The target is a CARD domain-containing protein from the mussel Mytilus, possibly just one domain of it.

Target sequence: MAETNKRIEKCLSFIKDNLTHVDSVVDKLIESDVIPMTERDSIVSKPLEREQIQSLLDVVTRKQKGDVFLAALVETKNEHVAVQIKSVKLSGEMETLGRSPTYSLTDRNVSIFITSH

Starting minibinder, 71 residues: SPPSPEEEEQIKAGKSLLVAMYSRANKLKKKGLLSEEQADRYRAIGKEISIKHPNKDPDEVDTYILRLLNQ

The two are predicted to dock like this:
Amino acid sequence: MAETNKRIEKCLSFIKDNLTHVDSVVDKLIESDVIPMTERDSIVSKPLEREQIQSLLDVVTRKQKGDVFLAALVETKNEHVAVQIKSVKLSGEMETLGRSPTYSLTDRNVSIFITSH
Amino acid sequence: SPPSPEEEEQIKAGKSLLVAMYSRANKLKKKGLLSEEQADRYRAIGKEISIKHPNKDPDEVDTYILRLLNQ
Repeated sequence: MAETNKRIEKCLSFIKDNLTHVDSVVDKLIESDVIPMTERDSIVSKPLEREQIQSLLDVVTRKQKGDVFLAALVETKNEHVAVQIKSVKLSGEMETLGRSPTYSLTDRNVSIFITSH
Repeated sequence: SPPSPEEEEQIKAGKSLLVAMYSRANKLKKKGLLSEEQADRYRAIGKEISIKHPNKDPDEVDTYILRLLNQ
């Protein structure tokens, strides 16, 4: 969807700081026909990982394959990046009217935390 | 049926905790403080906690995971 590509463009710094296993992500996108082999070398030849990530993102957004990119992120230990992208709010996506109830759940089940491991 | 407001808050908190724990694992790996195998375990445990205990303080989760990794 075009919306996923816009979300990607709004969190470039997060992606560059948090994306890992770049070679694996590129391989998944080659398998999904997002990246042709001729563009693979252009991406992986960049000397800095952040430049590789930028080049990768340029391809994804140019081809409008943000949804395929999200799937690749989940498959390559980058689920946190996929979740962050999905959480980006676009203009026209109004947050729910944010009069937070004053109720807070003060009970945290710390004992459950300890026993669940 | 759609989630209640309380369920939506839990889902949001869980996503925030997941992001925090994965970001920490990756930074520790990049600094050489975790091996790749340890970072994999850190992320797996962090994800489980983000689902079961979405409101847990990331600092407490970090301490807990690092303790497990050293056993």

The site is largely helical, combining the target's nonpolar F14 and V83, polar N18, H21 and H80, and charged K77 and E79. All structures and binding effects described here are inferred by computation, not observed. Each round makes replacements in the reference, the best binder so far.

## Round 1

Q: Binder L18, in helix 1, rests against target E79 and V83. What does L18K do?

A: Predicted binding is greatly reduced, and no reliable pose emerges. Lysine's charge probably suits this packed spot poorly, despite the nearby glutamate.

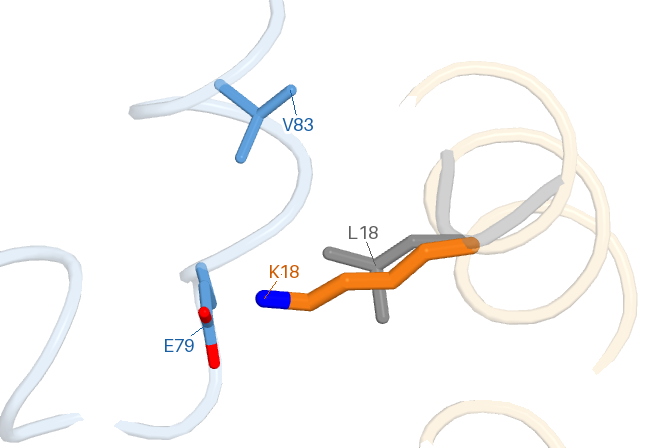
L18K is shown by E79 and V83, with the old side chain gray, the new one orange and target residues blue. Dashes in these pictures mark polar contacts in a single prediction; only those that persist from model to model count as bonds in the text.

## Round 2

Q: Binder Q10, in helix 1, has no steady target partner. How does Q10I fare?

A: Predicted binding is essentially unchanged, so the reference stays. The pose moves, but isoleucine finds no partner either.

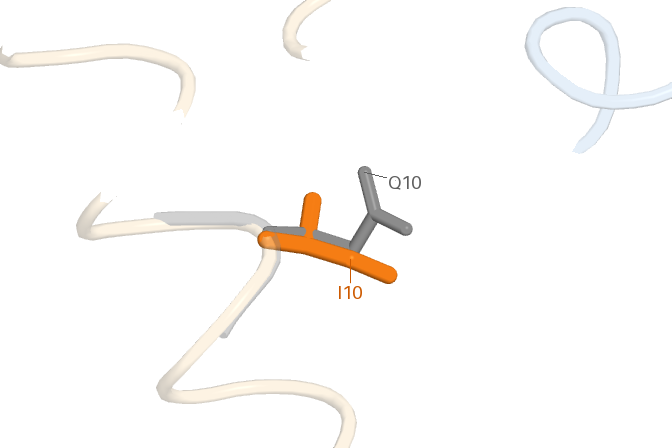
Q10I has no target residue near enough to draw.

## Round 3

Q: Binder Y22 (helix 1) lies against target E79 and H80, while L68 (helix 3) lacks steady contact. What follows from Y22E with L68V?

A: The pair is predicted to be very harmful, leaving the pose uncertain. Swapping a ring for a negative charge beside target E79 is the likelier cause, though neither replacement is tested alone.

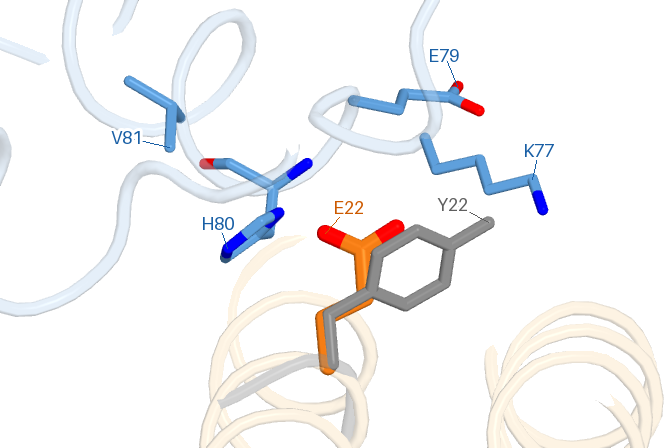
Y22E appears with target K77, E79, H80 and V81.

## Round 4

Q: In binder helix 1, K15 touches target V83 and K29 has no steady partner. What do K15E and K29R do?

A: Predicted binding is improved, and both enter the reference. In a shifted pose, E15 still touches V83 and forms a salt bridge with target R99, while R29 stays unengaged. The charge pairing may explain the gain, but it is not isolated.

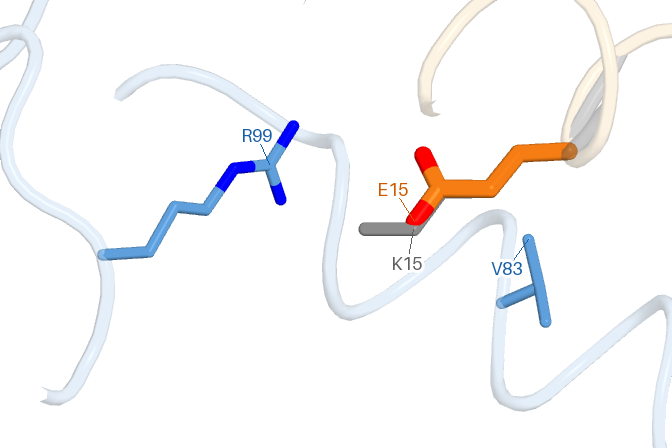
K15E appears with target V83 and R99.

## Round 5

Q: Binder Q10 lacks steady contact, and K52 (helix 2) grazes target I114. What about Q10Y with K52Y?

A: They leave predicted binding about unchanged and are not kept. The binder shifts, Y10 brushing target P101 and Y52 resting on target D107 and V110. Extra contact need not be an advantage.

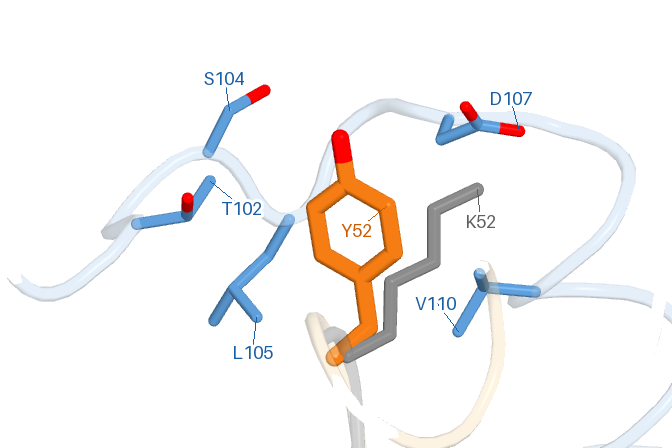
K52Y is shown among target residues including D107 and V110.

## Round 6

Q: Binder L18 meets target E79 and V83, while E36 (helix 2) hydrogen-bonds to target H21 and pairs with target K77. How do L18D and E36Q fare?

A: Predicted binding is sharply reduced, with no dependable pose. Aspartate may lose packing and repel E79, and neutral glutamine cannot form a salt bridge. Either could contribute.

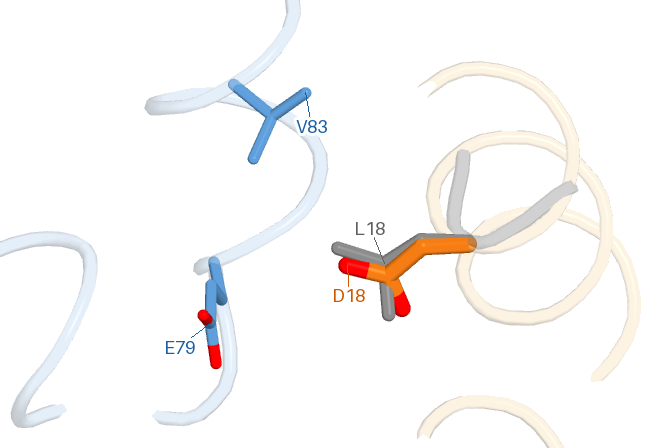
L18D appears with target E79 and V83.

## Round 7

Q: Binder I51, in helix 2, makes no lasting target contact. What does I51K do?

A: It is predicted to be harmless, but is not adopted. The pose shifts, and lysine also goes without a partner.

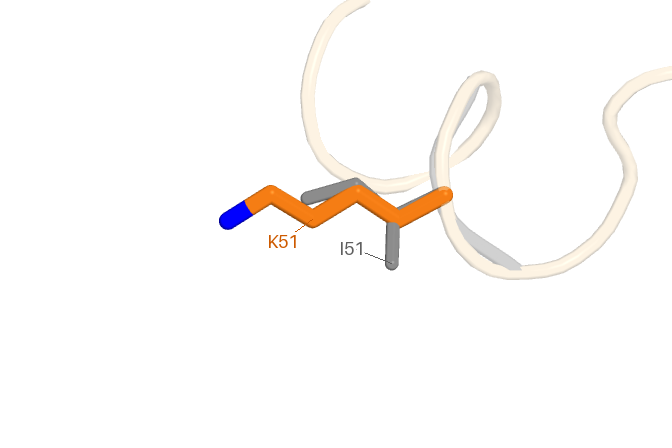
I51K has no target residue within drawing range.

## Round 8

Q: Binder K47, in helix 2, forms a salt bridge with target E79. What follows from K47R?

A: The replacement is predicted to be helpful and joins the reference. In an adjusted pose, arginine keeps the bridge and also packs against E79. Its broad, flat charged group may fit the glutamate better.

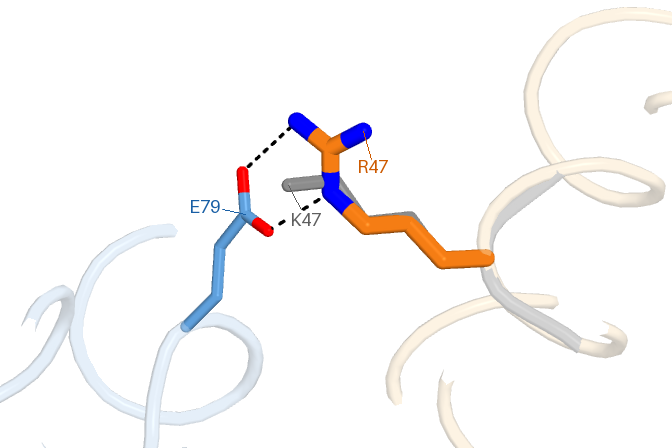
K47R is shown beside target E79.

## Round 9

Q: Binder I51 still lacks a steady partner. How does I51K fare alongside R47?

A: Predicted binding is reduced this time. K51 stays unengaged, while the pose moves and binder N26 gains a hydrogen bond to target H80. These contacts do not explain the loss.

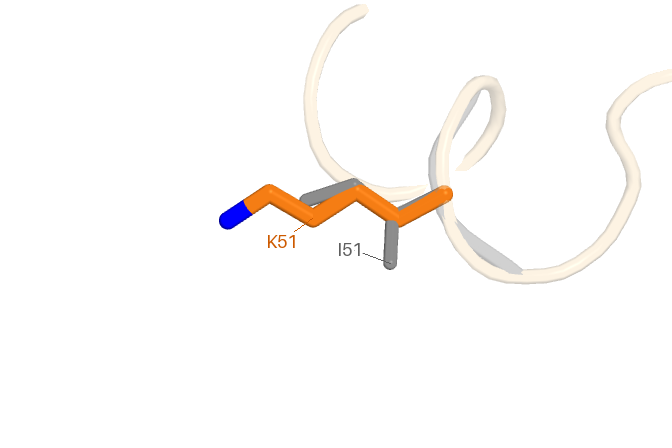
I51K is shown with no target residue close by.

## Round 10

Q: In binder helix 1, E15 touches target V83, and V19 sits against target F14 and H80. What do E15I and V19N do?

A: Together they are predicted to be very harmful, and the binder cannot be placed reliably. Polar asparagine may suit the aromatic patch poorly, though losing the charge at position 15 could also matter.

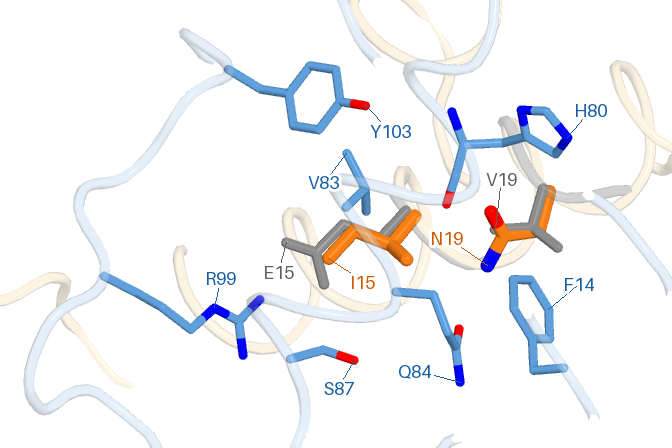
E15I and V19N appear with target residues including F14, H80, V83 and R99.

## Round 11

Q: Binder E36 hydrogen-bonds to target H21. What is the effect of E36S?

A: Predicted binding is greatly reduced. Serine holds no steady contact, probably for lack of reach, and the binder shifts so that its L18 and R47 meet target Y103.

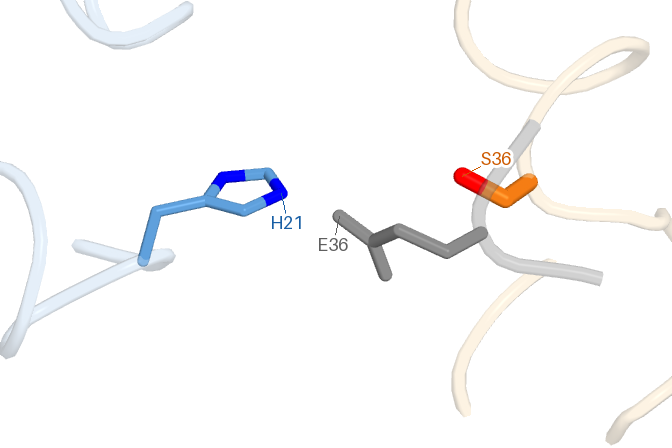
E36S is shown with target H21.

## Round 12

Q: Starting from that same bond to target H21, what does binder replacement E36D do?

A: Predicted binding is reduced, though less than with serine. The bond is lost, binder L18 and R47 again shift onto target Y103, and binder E8 meets target E95. Aspartate keeps the charge, so glutamate's length seems to matter too.

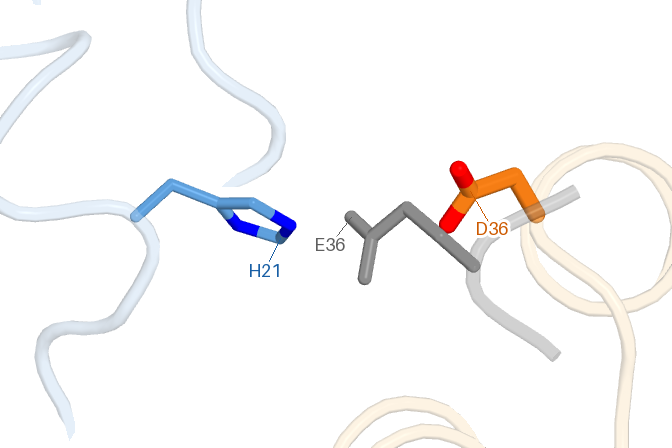
E36D is shown with target H21.

## Round 13

Q: Binder K30 (helix 1) forms a salt bridge with target E49, while Y64 (helix 3) lacks steady contact. What about K30T with Y64S?

A: The pair is predicted to be harmful. Neither new residue engages the target, and a shift brings binder L18 and R47 onto target Y103, and binder Y22 onto target K77. The lost bridge may be responsible, or Y64S may unsettle the fold.

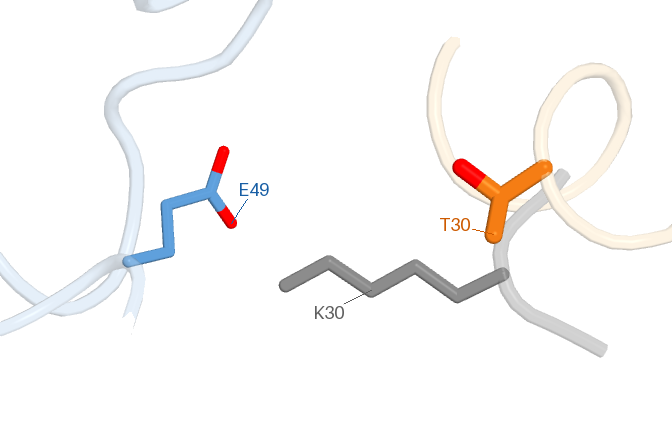
K30T appears with target E49.

## Round 14

Q: Binder E7 (helix 1) has no steady partner, and E36 bonds to target H21. How do E7K and E36R fare?

A: Predicted binding is severely reduced, with no trustworthy pose. Arginine may be repelled by nearby target K77, although a role for E7K cannot be excluded.

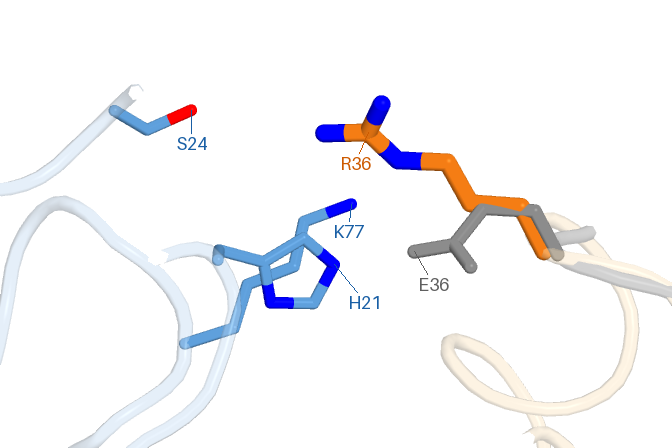
E36R appears with target H21, S24 and K77.

## Round 15

Q: In binder helix 1, K12 lacks steady contact and V19 rests on target F14 and H80. What follows from K12E with V19I?

A: Predicted binding is improved, and both are carried forward. As the pose shifts, I19 keeps those contacts and adds target V83 and Q84, E12 grazes target R108, and binder N26 hydrogen-bonds to H80. The larger isoleucine plausibly fills the patch better, but its share of the gain is unknown.

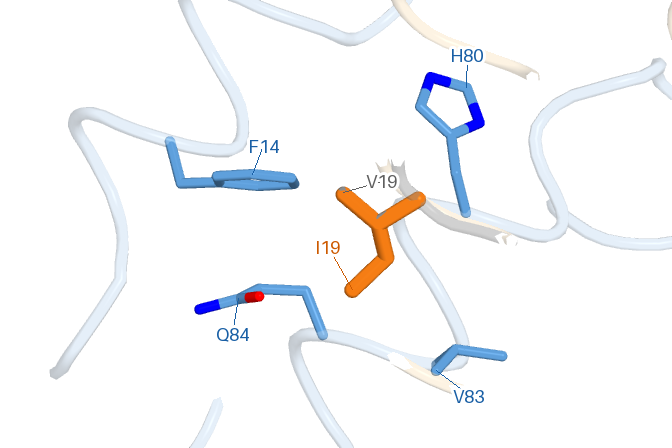
V19I appears with target F14, H80, V83 and Q84.

## Round 16

Q: Binder E12 only brushes target R108. What does E12Q do?

A: With predicted binding about unchanged, the reference keeps E12. Glutamine skims target K89 and R99 in a shifted pose, suggesting that negative charge is dispensable here.

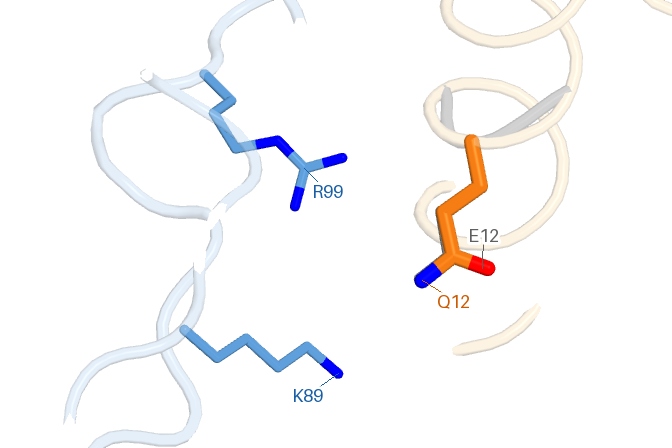
E12Q is shown near target K89 and R99.

## Round 17

Q: In binder helix 1, G14 has no steady partner and L18 lies against target E79 and V83. What about G14L with L18N?

A: They are predicted to be very harmful, and no convincing pose results. As with lysine and aspartate at position 18, lost nonpolar packing is a likely cause, though added bulk at 14 may contribute.

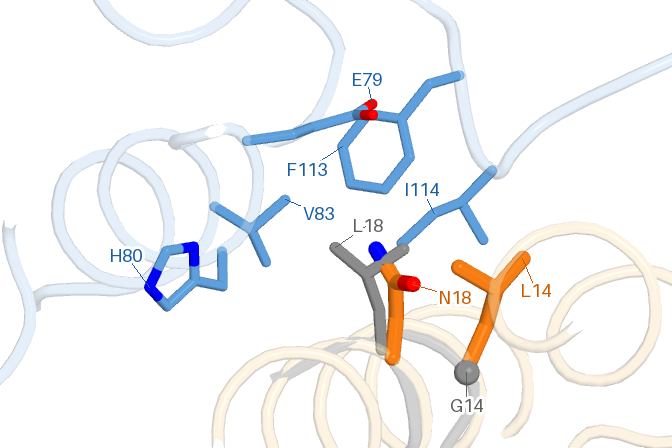
L18N and G14L appear with target E79, H80, V83, F113 and I114.

## Round 18

Q: Binder I51 remains without steady contact. How does I51K fare with E12 and I19 in the reference?

A: Predicted binding is reduced. The pose moves and lysine gains no partner, so the contacts offer no explanation.

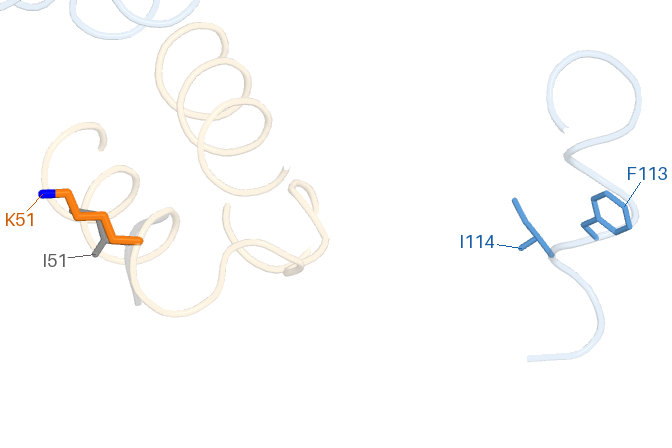
I51K is shown with target F113 and I114.

## Round 19

Q: Binder R43, in helix 2, presses against target K77, another positive residue. What does R43K do?

A: It is predicted to be helpful and is kept. Lysine only grazes target H21 and K77, which may ease repulsion. In the shifted pose, binder K30 pairs with target E49, binder N26 trades its bond to target H80 for packing against T20, and binder L18 leaves target V83.

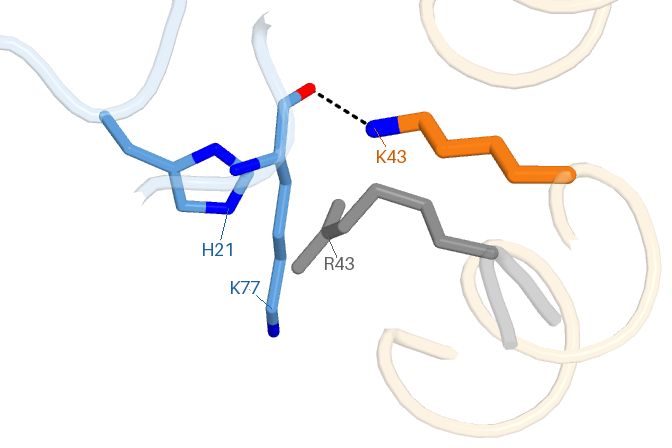
R43K appears with target H21 and K77.

## What this target wants

The best design carries K12E, K15E, V19I, K29R, R43K and K47R. Its predicted binding is greatly improved over the start, and its interface is modelled with confidence.

Final sequence: SPPSPEEEEQIEAGESLLIAMYSRANKLRKKGLLSEEQADRYKAIGREISIKHPNKDPDEVDTYILRLLNQ

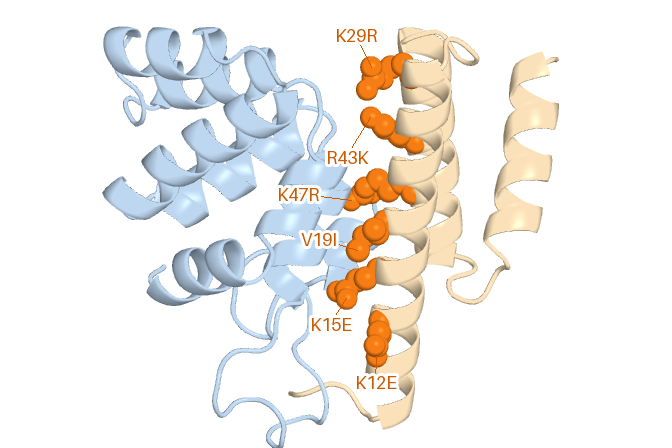
The whole complex shows the target in pale blue, the binder in pale orange and side chains changed from the start as orange spheres.

On binder helix 1, the predictions favor a nonpolar and aromatic core: L18 and Y22 against target E79 and H80, and I19 over target F14, H80, V83 and Q84. Around it, binder I11 rests on target I112, S23 hydrogen-bonds to target N18, and E15 and K30 pair with target R99 and E49, respectively. Support for positions 15, 19, 22 and 30 comes only from paired replacements.

On helix 2, they favor matched charges with suitable reach: glutamate at 36 for target H21 and K77, with binder D40 also bridging K77, arginine at 47 for target E79, and lysine over arginine at 43.

They disfavor polar or charged side chains in place of the core residues, a shorter or positive residue at 36, and, in designs carrying R47, lysine at 51.